# Designing a minibinder against a DeoR/GlpR family regulator

The target was a DeoR/GlpR family DNA-binding transcription regulator from Clostridium beijerinckii, possibly a single domain of it.

Target sequence: MGKYAAKYVSTNQACFFDVSTTIEALCQCVEDDISIYTHSLDNMEILAEKNCDVHLLGGKLQRKNRFLYGSGTINQIEDIHFDIAFLGAAAISEDGIYVVDFEDSYIKRKVAERSTFVCVIADGEKFFNSSTFKAISFDRIDLLITTKEPPENIEKRMKDSGTVIEIV

Starting binder, 88 residues: GRTFAEVLKEAFEAIQAKRQGEGDEALTSREESLAMKLVILLYSLFQKEFGIEDEEEVPEEIEEEFLRIADELINDPELAEEFYKAVN

Modelled complex:
Amino acid sequence: MGKYAAKYVSTNQACFFDVSTTIEALCQCVEDDISIYTHSLDNMEILAEKNCDVHLLGGKLQRKNRFLYGSGTINQIEDIHFDIAFLGAAAISEDGIYVVDFEDSYIKRKVAERSTFVCVIADGEKFFNSSTFKAISFDRIDLLITTKEPPENIEKRMKDSGTVIEIV
Amino acid sequence: GRTFAEVLKEAFEAIQAKRQGEGDEALTSREESLAMKLVILLYSLFQKEFGIEDEEEVPEEIEEEFLRIADELINDPELAEEFYKAVN
Repeated sequence: MGKYAAKYVSTNQACFFDVSTTIEALCQCVEDDISIYTHSLDNMEILAEKNCDVHLLGGKLQRKNRFLYGSGTINQIEDIHFDIAFLGAAAISEDGIYVVDFEDSYIKRKVAERSTFVCVIADGEKFFNSSTFKAISFDRIDLLITTKEPPENIEKRMKDSGTVIEIV
Repeated sequence: GRTFAEVLKEAFEAIQAKRQGEGDEALTSREESLAMKLVILLYSLFQKEFGIEDEEEVPEEIEEEFLRIADELINDPELAEEFYKAVN
């Protein structure tokens, strides 16, 4: 999924890369002349070895998943426009994507508000999970890249909301 | 020829250039988002119809047809909506 998404990243774009092992694979594939914003320490470690223009959105450390968060992180996001955002999810339900941590949900929501195009990358197991915090609704998601055909009820809700679905 | 993924990136660059245009010709954020979705859908349709993979060189005729249709979809909201409903 991550390498597959690389074709959607163009030169001279400002991109947001979310914390996700799948998005770490996308980080491995990026080219020069792309501005990448991330709050993920693992993404930053990969991108630091690249020639792209990388920006770490600083804040408080969430140690379990190694991302930065808090009001400082949000304030930085609110001053940036992203051409495209690549986001992960813990679960996909009939009304949107869900995550485990409130701060993760808040970052995703603010990034989506600041992005022209929102791509969610989530494996097909996420359709069968549940999680606590709703991050964004399907009408804020332009593209889903996944590994399984969504359940029929979810697929209908996504397509009715304008979400394009790609199964890889 | 170029790879089909390179042709896709050219279409995205054209959309971005229209957003950066001035005055009444600039795309809104919603128009840009829709344009990107339409180009992605068109790209997938061409891959299926012509059996072309991302890293495969595309014949010039197919490349030219893809870019022509992408431009029409970007510039005609009614055509774009009809296309979206037909392929999605």

All structures and outcomes here were computed from a model of the interface, so they are predictions of binding, not measurements.

## The site

The binder's first two helices covered target Lys7 and Tyr8, on a helix, and Phe117 and Val164, on strands. Nearby target loops offered polar partners, including Thr116, Asp142 and the backbone of Gly162.

Each candidate was compared with its parent, the best design up to that point.

## Q16R and D24E

The first candidate, Q16R with D24E, was computed to be favorable. On binder helix 1, Gln16 had hydrogen-bonded to the backbone of target Asn12. Arg16, longer and richer in donors, bonded to target Ser10 and the Thr11 backbone and lay against Gln13. This probably outweighed a lost salt bridge from binder Arg19 to target Asp83, although the noncontacting loop mutation D24E may have contributed. Both were carried forward.

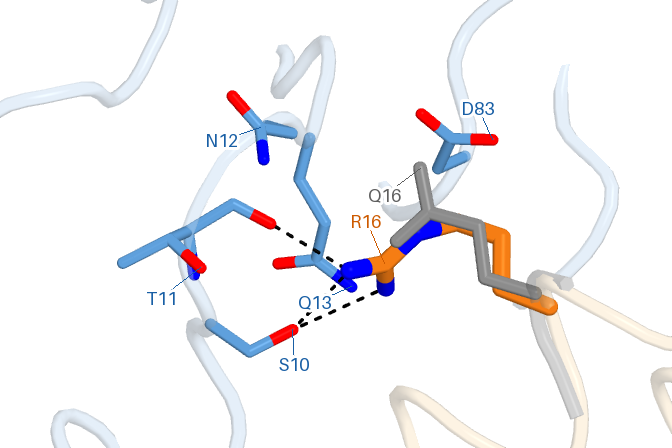
Q16R near target Ser10, Thr11, Asn12 and Gln13, with the old side chain gray, the new one orange and target residues blue. Each close-up shows one of several predicted models, with close polar atoms joined by dashes; the description keeps to bonds found in a majority of the models.

## L41K, S44A and E55D

Combining L41K, S44A and E55D gave a large predicted loss. On binder helix 2, Leu41 had rested against target Val164, and Ser44 had hydrogen-bonded to target Glu166. The binder adopted a different pose, in which Lys41 and Ala44 only grazed the target. Charging a hydrophobic contact and deleting a hydroxyl could each have dislodged it. Binder position 55 had no stable contact in either form.

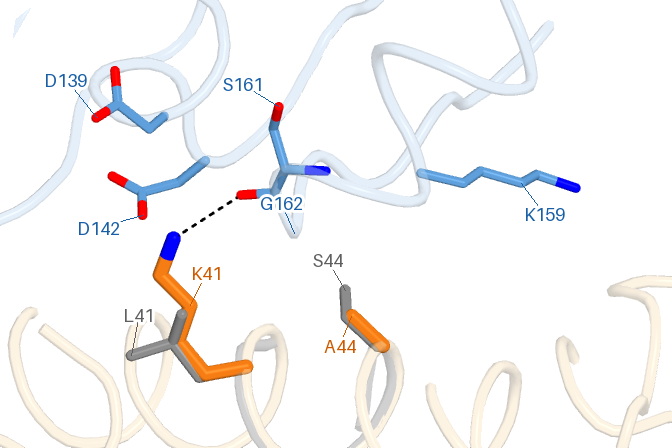
L41K and S44A near target Asp142, Lys159 and Gly162, with the old binder superposed on the new pose.

## L34K, K37R and E55D

L34K, K37R and E55D were predicted to be tolerated, with no clear gain, so the parent stayed. Binder Arg37 preserved the lysine's salt bridge to target Asp142 and hydrogen bond to the Gly162 backbone, while losing touch with Phe117. Either cation apparently suited this acid and carbonyl. The other two positions did not engage the target.

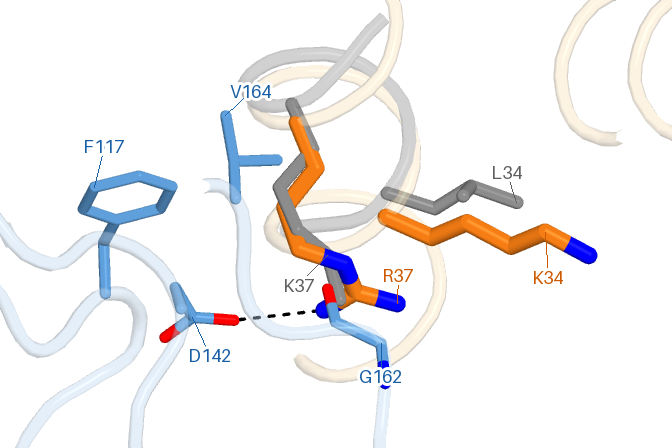
K37R and L34K, shown with target Phe117, Asp142, Gly162 and Val164.

## F12L and Y84H

The pair F12L and Y84H was computed to be unfavorable. Binder Leu12 still met target Tyr8, as phenylalanine had. On helix 4, Tyr84 had brushed target Gly162, whereas His84 found no lasting partner. Binder Lys9 and Glu13 also lost contacts with target Ser10 and Thr11, but neither mutation could be singled out.

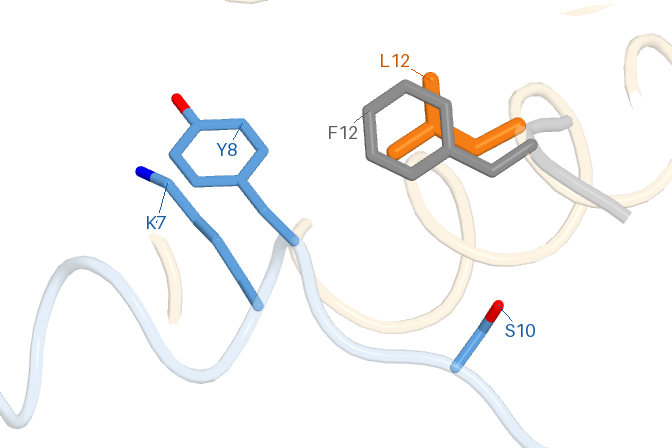
F12L beside target Lys7, Tyr8 and Ser10.

## A35L, L38V and Y84H

A predicted gain came from A35L, L38V and Y84H. This time binder His84 settled against target Gly162 and hydrogen-bonded to its backbone, which glycine leaves accessible. Binder Asn88 gained contacts with the target Thr163 backbone and Val164, while Lys9 and Glu13 lost some of theirs.

Positions 35 and 38, on helix 2, made no stable target contact. Since Y84H had also appeared in the preceding loss, they may have helped position the binder's C-terminal end. All three mutations entered the parent.

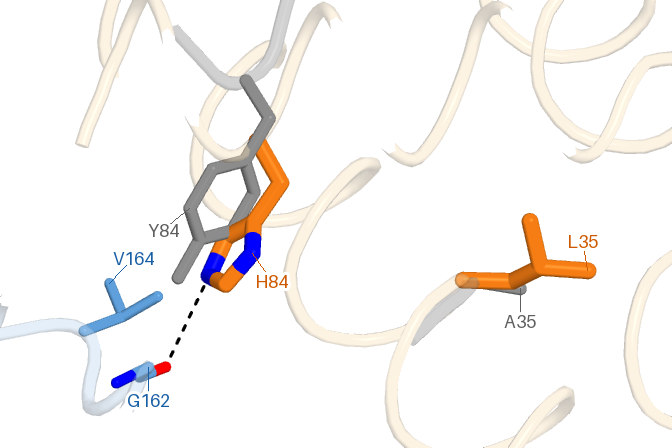
Y84H and A35L, shown with target Gly162 and Val164.

## L8E, I40V and N88Q

L8E, I40V and N88Q together were predicted to be severely damaging. Binder Leu8 had nestled against target Lys7 and Tyr8. Glu8 formed a salt bridge and a hydrogen bond with them, but approached the like charge of target Glu166. Val40 retained the isoleucine's contacts with target Tyr8 and Phe117, while Gln88 lost all those of the asparagine. The pose shifted, and the new polar bonds apparently could not repay the losses.

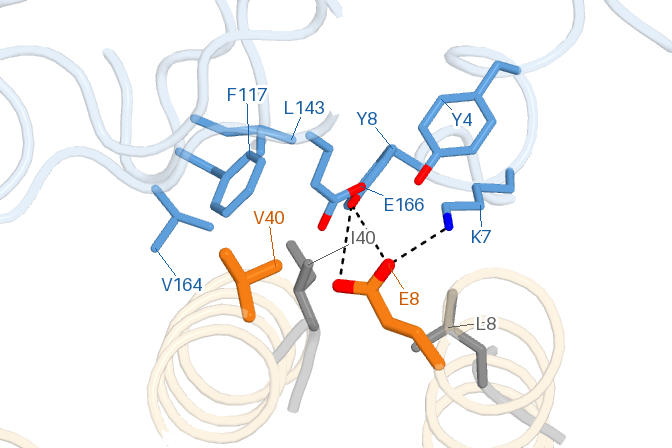
I40V and L8E among target Lys7, Tyr8, Phe117, Val164 and Glu166.

## S29Y, L41I and N88H

The candidate bearing S29Y, L41I and N88H was computed to be unfavorable. On binder helix 2, Ser29 had hydrogen-bonded to target Thr116; the bulky tyrosine leaned on target His81 instead. Ile41 still reached target Val164, and His88 bonded to the target Lys159 and Thr163 backbone, but binder His84 lost its bond to Gly162. The missing hydrogen bonds were a plausible cost.

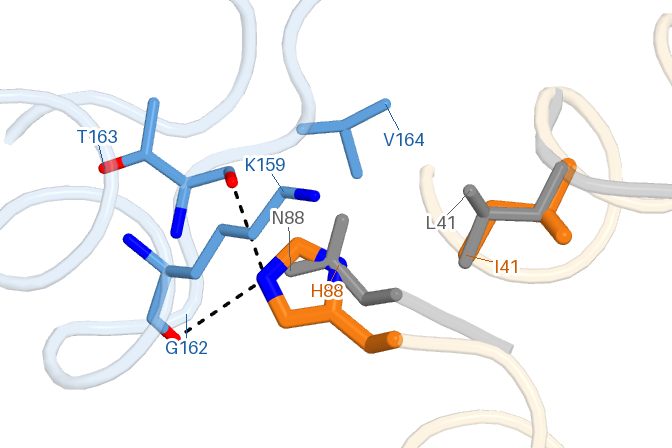
N88H and L41I near target Lys159, Gly162, Thr163 and Val164.

## L8I and L41F

With L8I and L41F, the predicted loss was large. Binder Ile8 touched target Lys7 but no longer Tyr8. Phe41 stayed on target Val164, while binder His84 left Gly162. Both replacements were hydrophobic, suggesting that side-chain shape mattered too.

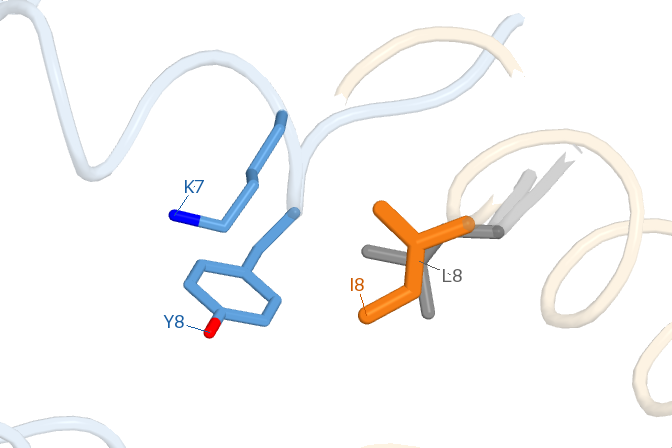
L8I beside target Lys7 and Tyr8.

## F12L and E82A

F12L with E82A was predicted to be tolerated, leaving the parent in place. Binder Leu12 again maintained contact with target Tyr8, and position 82 on helix 4 had no partner before or after. An aromatic ring at 12 therefore seemed dispensable in this background.

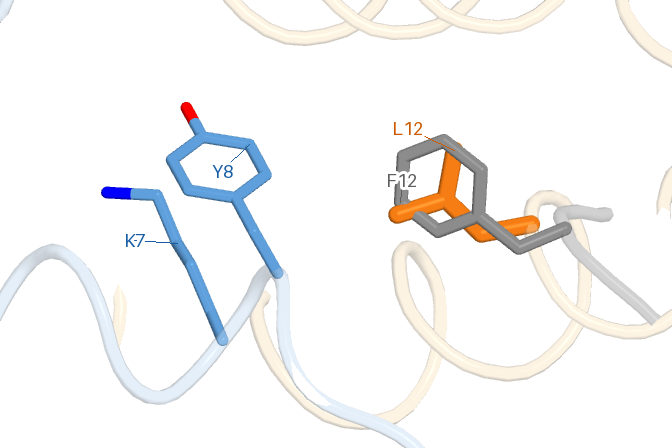
F12L next to target Lys7 and Tyr8.

## F12M, I40L and L41Q

The trio F12M, I40L and L41Q was predicted to be damaging. Binder Met12 lost the contact with target Tyr8, while Leu40 retained Tyr8 and Phe117. Gln41 remained against target Val164, but placed a polar amide by a nonpolar side chain, and binder Asn88 lost that valine. Poorer hydrophobic coverage was a likely explanation.

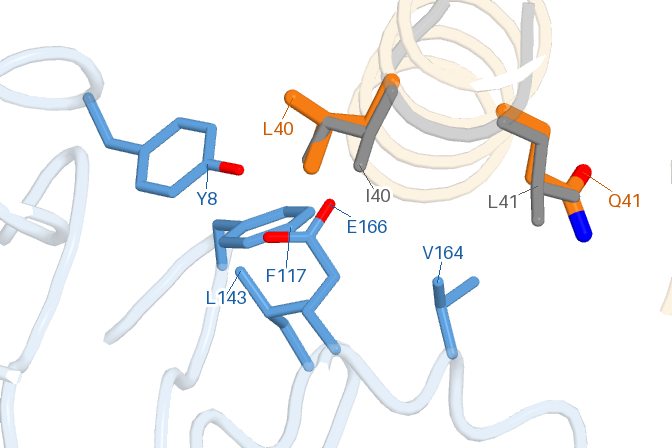
I40L and L41Q among target Tyr8, Phe117, Leu143 and Val164.

## K9V, S29L and I40V

K9V, S29L and I40V were computed to be strongly unfavorable. At binder position 9, valine touched target Ser10, where lysine had lain along Lys7. Leu29, lacking a hydroxyl, exchanged the bond to target Thr116 for contact with His81. The smaller Val40 kept target Tyr8 but missed Phe117. Any of these might have contributed.

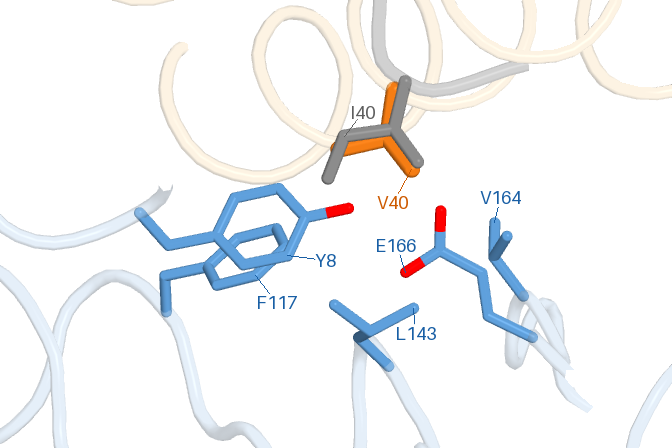
I40V with target Tyr8, Phe117, Leu143 and Val164.

## L8T, L41A and D54E

A large predicted loss followed L8T, L41A and D54E. Binder Thr8 and Ala41 no longer engaged the target, abandoning the leucines' contacts with Lys7, Tyr8 and Val164. In a binder loop, Glu54 preserved the aspartate's salt bridge to target Lys7, so the shortened hydrophobic side chains were the likelier cause.

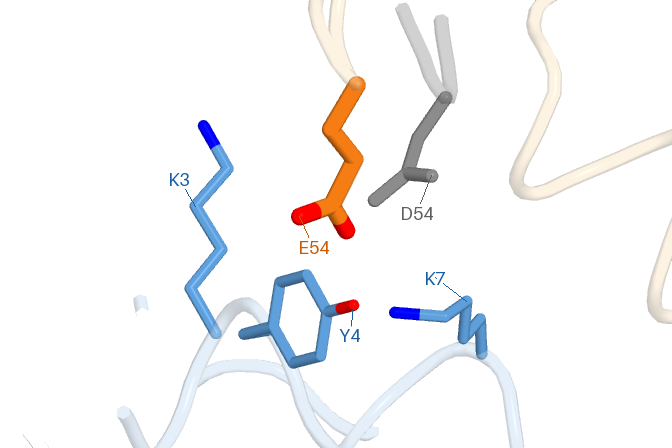
D54E near target Lys3, Tyr4 and Lys7.

## S33V, M36L and I40L

S33V, M36L and I40L, all on helix 2, were predicted to be highly damaging. Binder Val33 still met target Thr116, Leu36 still met Phe117, and Leu40 added Leu143 to its partners. These contacts did not explain the result. Altered packing may have displaced neighbors, since binder Ser29 and His84 lost hydrogen bonds and Lys37 lost target Phe117.

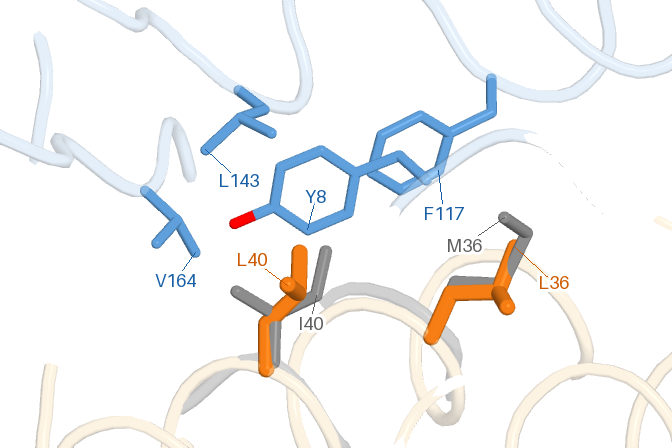
I40L and M36L against target Tyr8, Phe117, Leu143 and Val164.

## K9D and F12I

For K9D with F12I, the computed outcome was very unfavorable. Binder Asp9 formed a salt bridge with target Lys7, and Ile12 stayed against Tyr8. However, the pose shifted, separating binder Leu8 from Lys7 and binder Ser29 and Glu32 from target Thr116. The new charge pair may have come at the expense of the wider fit.

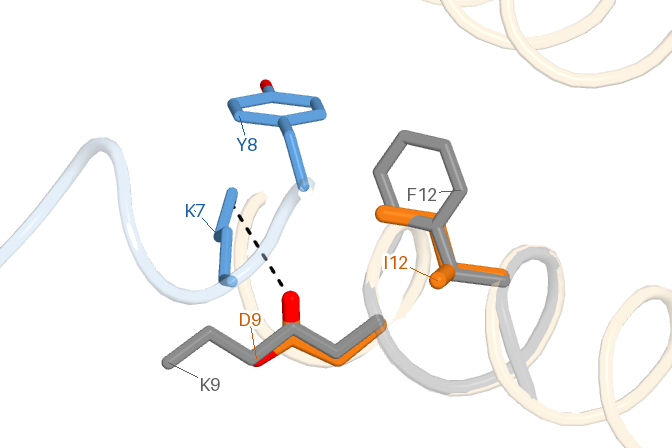
K9D and F12I by target Lys7 and Tyr8, with the old binder superposed on the new pose.

## K9H, E32D and D54Q

K9H, E32D and D54Q produced a steep predicted loss. Binder His9 moved from target Lys7 to Ser10, and neutral Gln54 reduced the Lys7 salt bridge to a hydrogen bond. Asp32 still touched target Thr116, but binder Ser29 lost its bond there. Both regions were probably held less well.

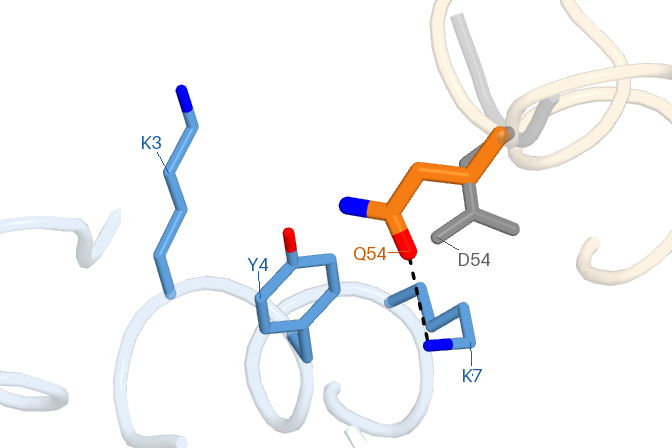
D54Q beside target Lys3, Tyr4 and Lys7.

## L8R, L41K and N88Q

The combination L8R, L41K and N88Q was predicted to be severely damaging. Binder Arg8 lost target Tyr8 and brought positive charge close to target Lys7, while Lys41 set a charged residue against target Val164. Gln88 still bonded to the target backbone but lost Val164. Repulsion and poorer nonpolar packing were plausible causes.

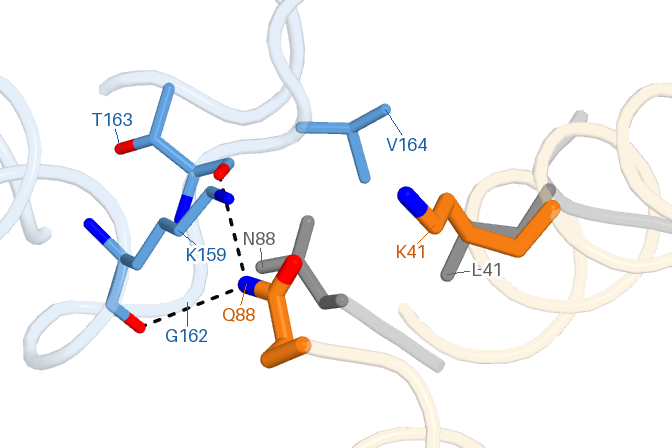
N88Q and L41K near target Lys159, Gly162, Thr163 and Val164.

## The best design

The fifth candidate was the best overall, carrying Q16R, D24E, A35L, L38V and Y84H. It was computed to be favorable relative to the start, with a confidently predicted interface.

Final sequence: GRTFAEVLKEAFEAIRAKRQGEGEEALTSREESLLMKVVILLYSLFQKEFGIEDEEEVPEEIEEEFLRIADELINDPELAEEFHKAVN

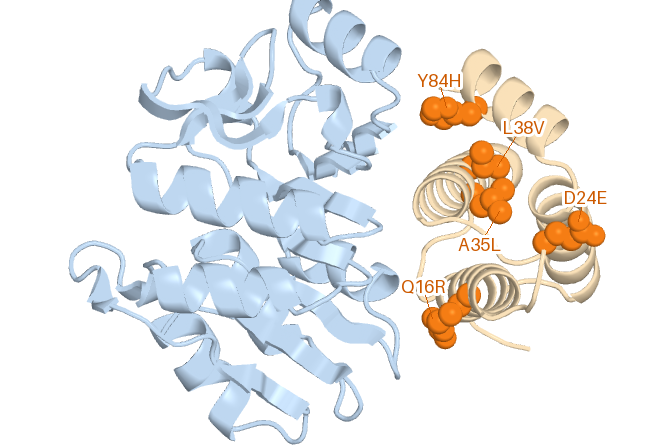
The final complex, with the target pale blue, the binder pale orange and side chains that differ from the start as orange spheres.

## What this target wants

No mutation was tested alone, so these preferences are inferences. The predictions favored a hydrophobic center: binder Leu8 against target Lys7 and Tyr8, Phe12 or leucine against Tyr8, Met36 and Ile40 against Phe117, and Leu41 against Val164.

Around it, they favored a cation at binder position 37 for target Asp142, Asp54 and Lys9 beside target Lys7, and the small Ser29 hydroxyl for target Thr116, flanked by Glu32 and Ser33. Arg16 near target Gln13 belonged to one predicted gain. His84, alongside Leu35 and Val38, belonged to the other, joining Asn88 in bonding to the target backbone around Gly162.

The predictions disfavored charge or reduced size at binder positions 8 and 41, and bulk at 29. Even conservative replacements at 8, 40 and 41 appeared only in predicted losses, and a new salt bridge did not rescue a shifted pose.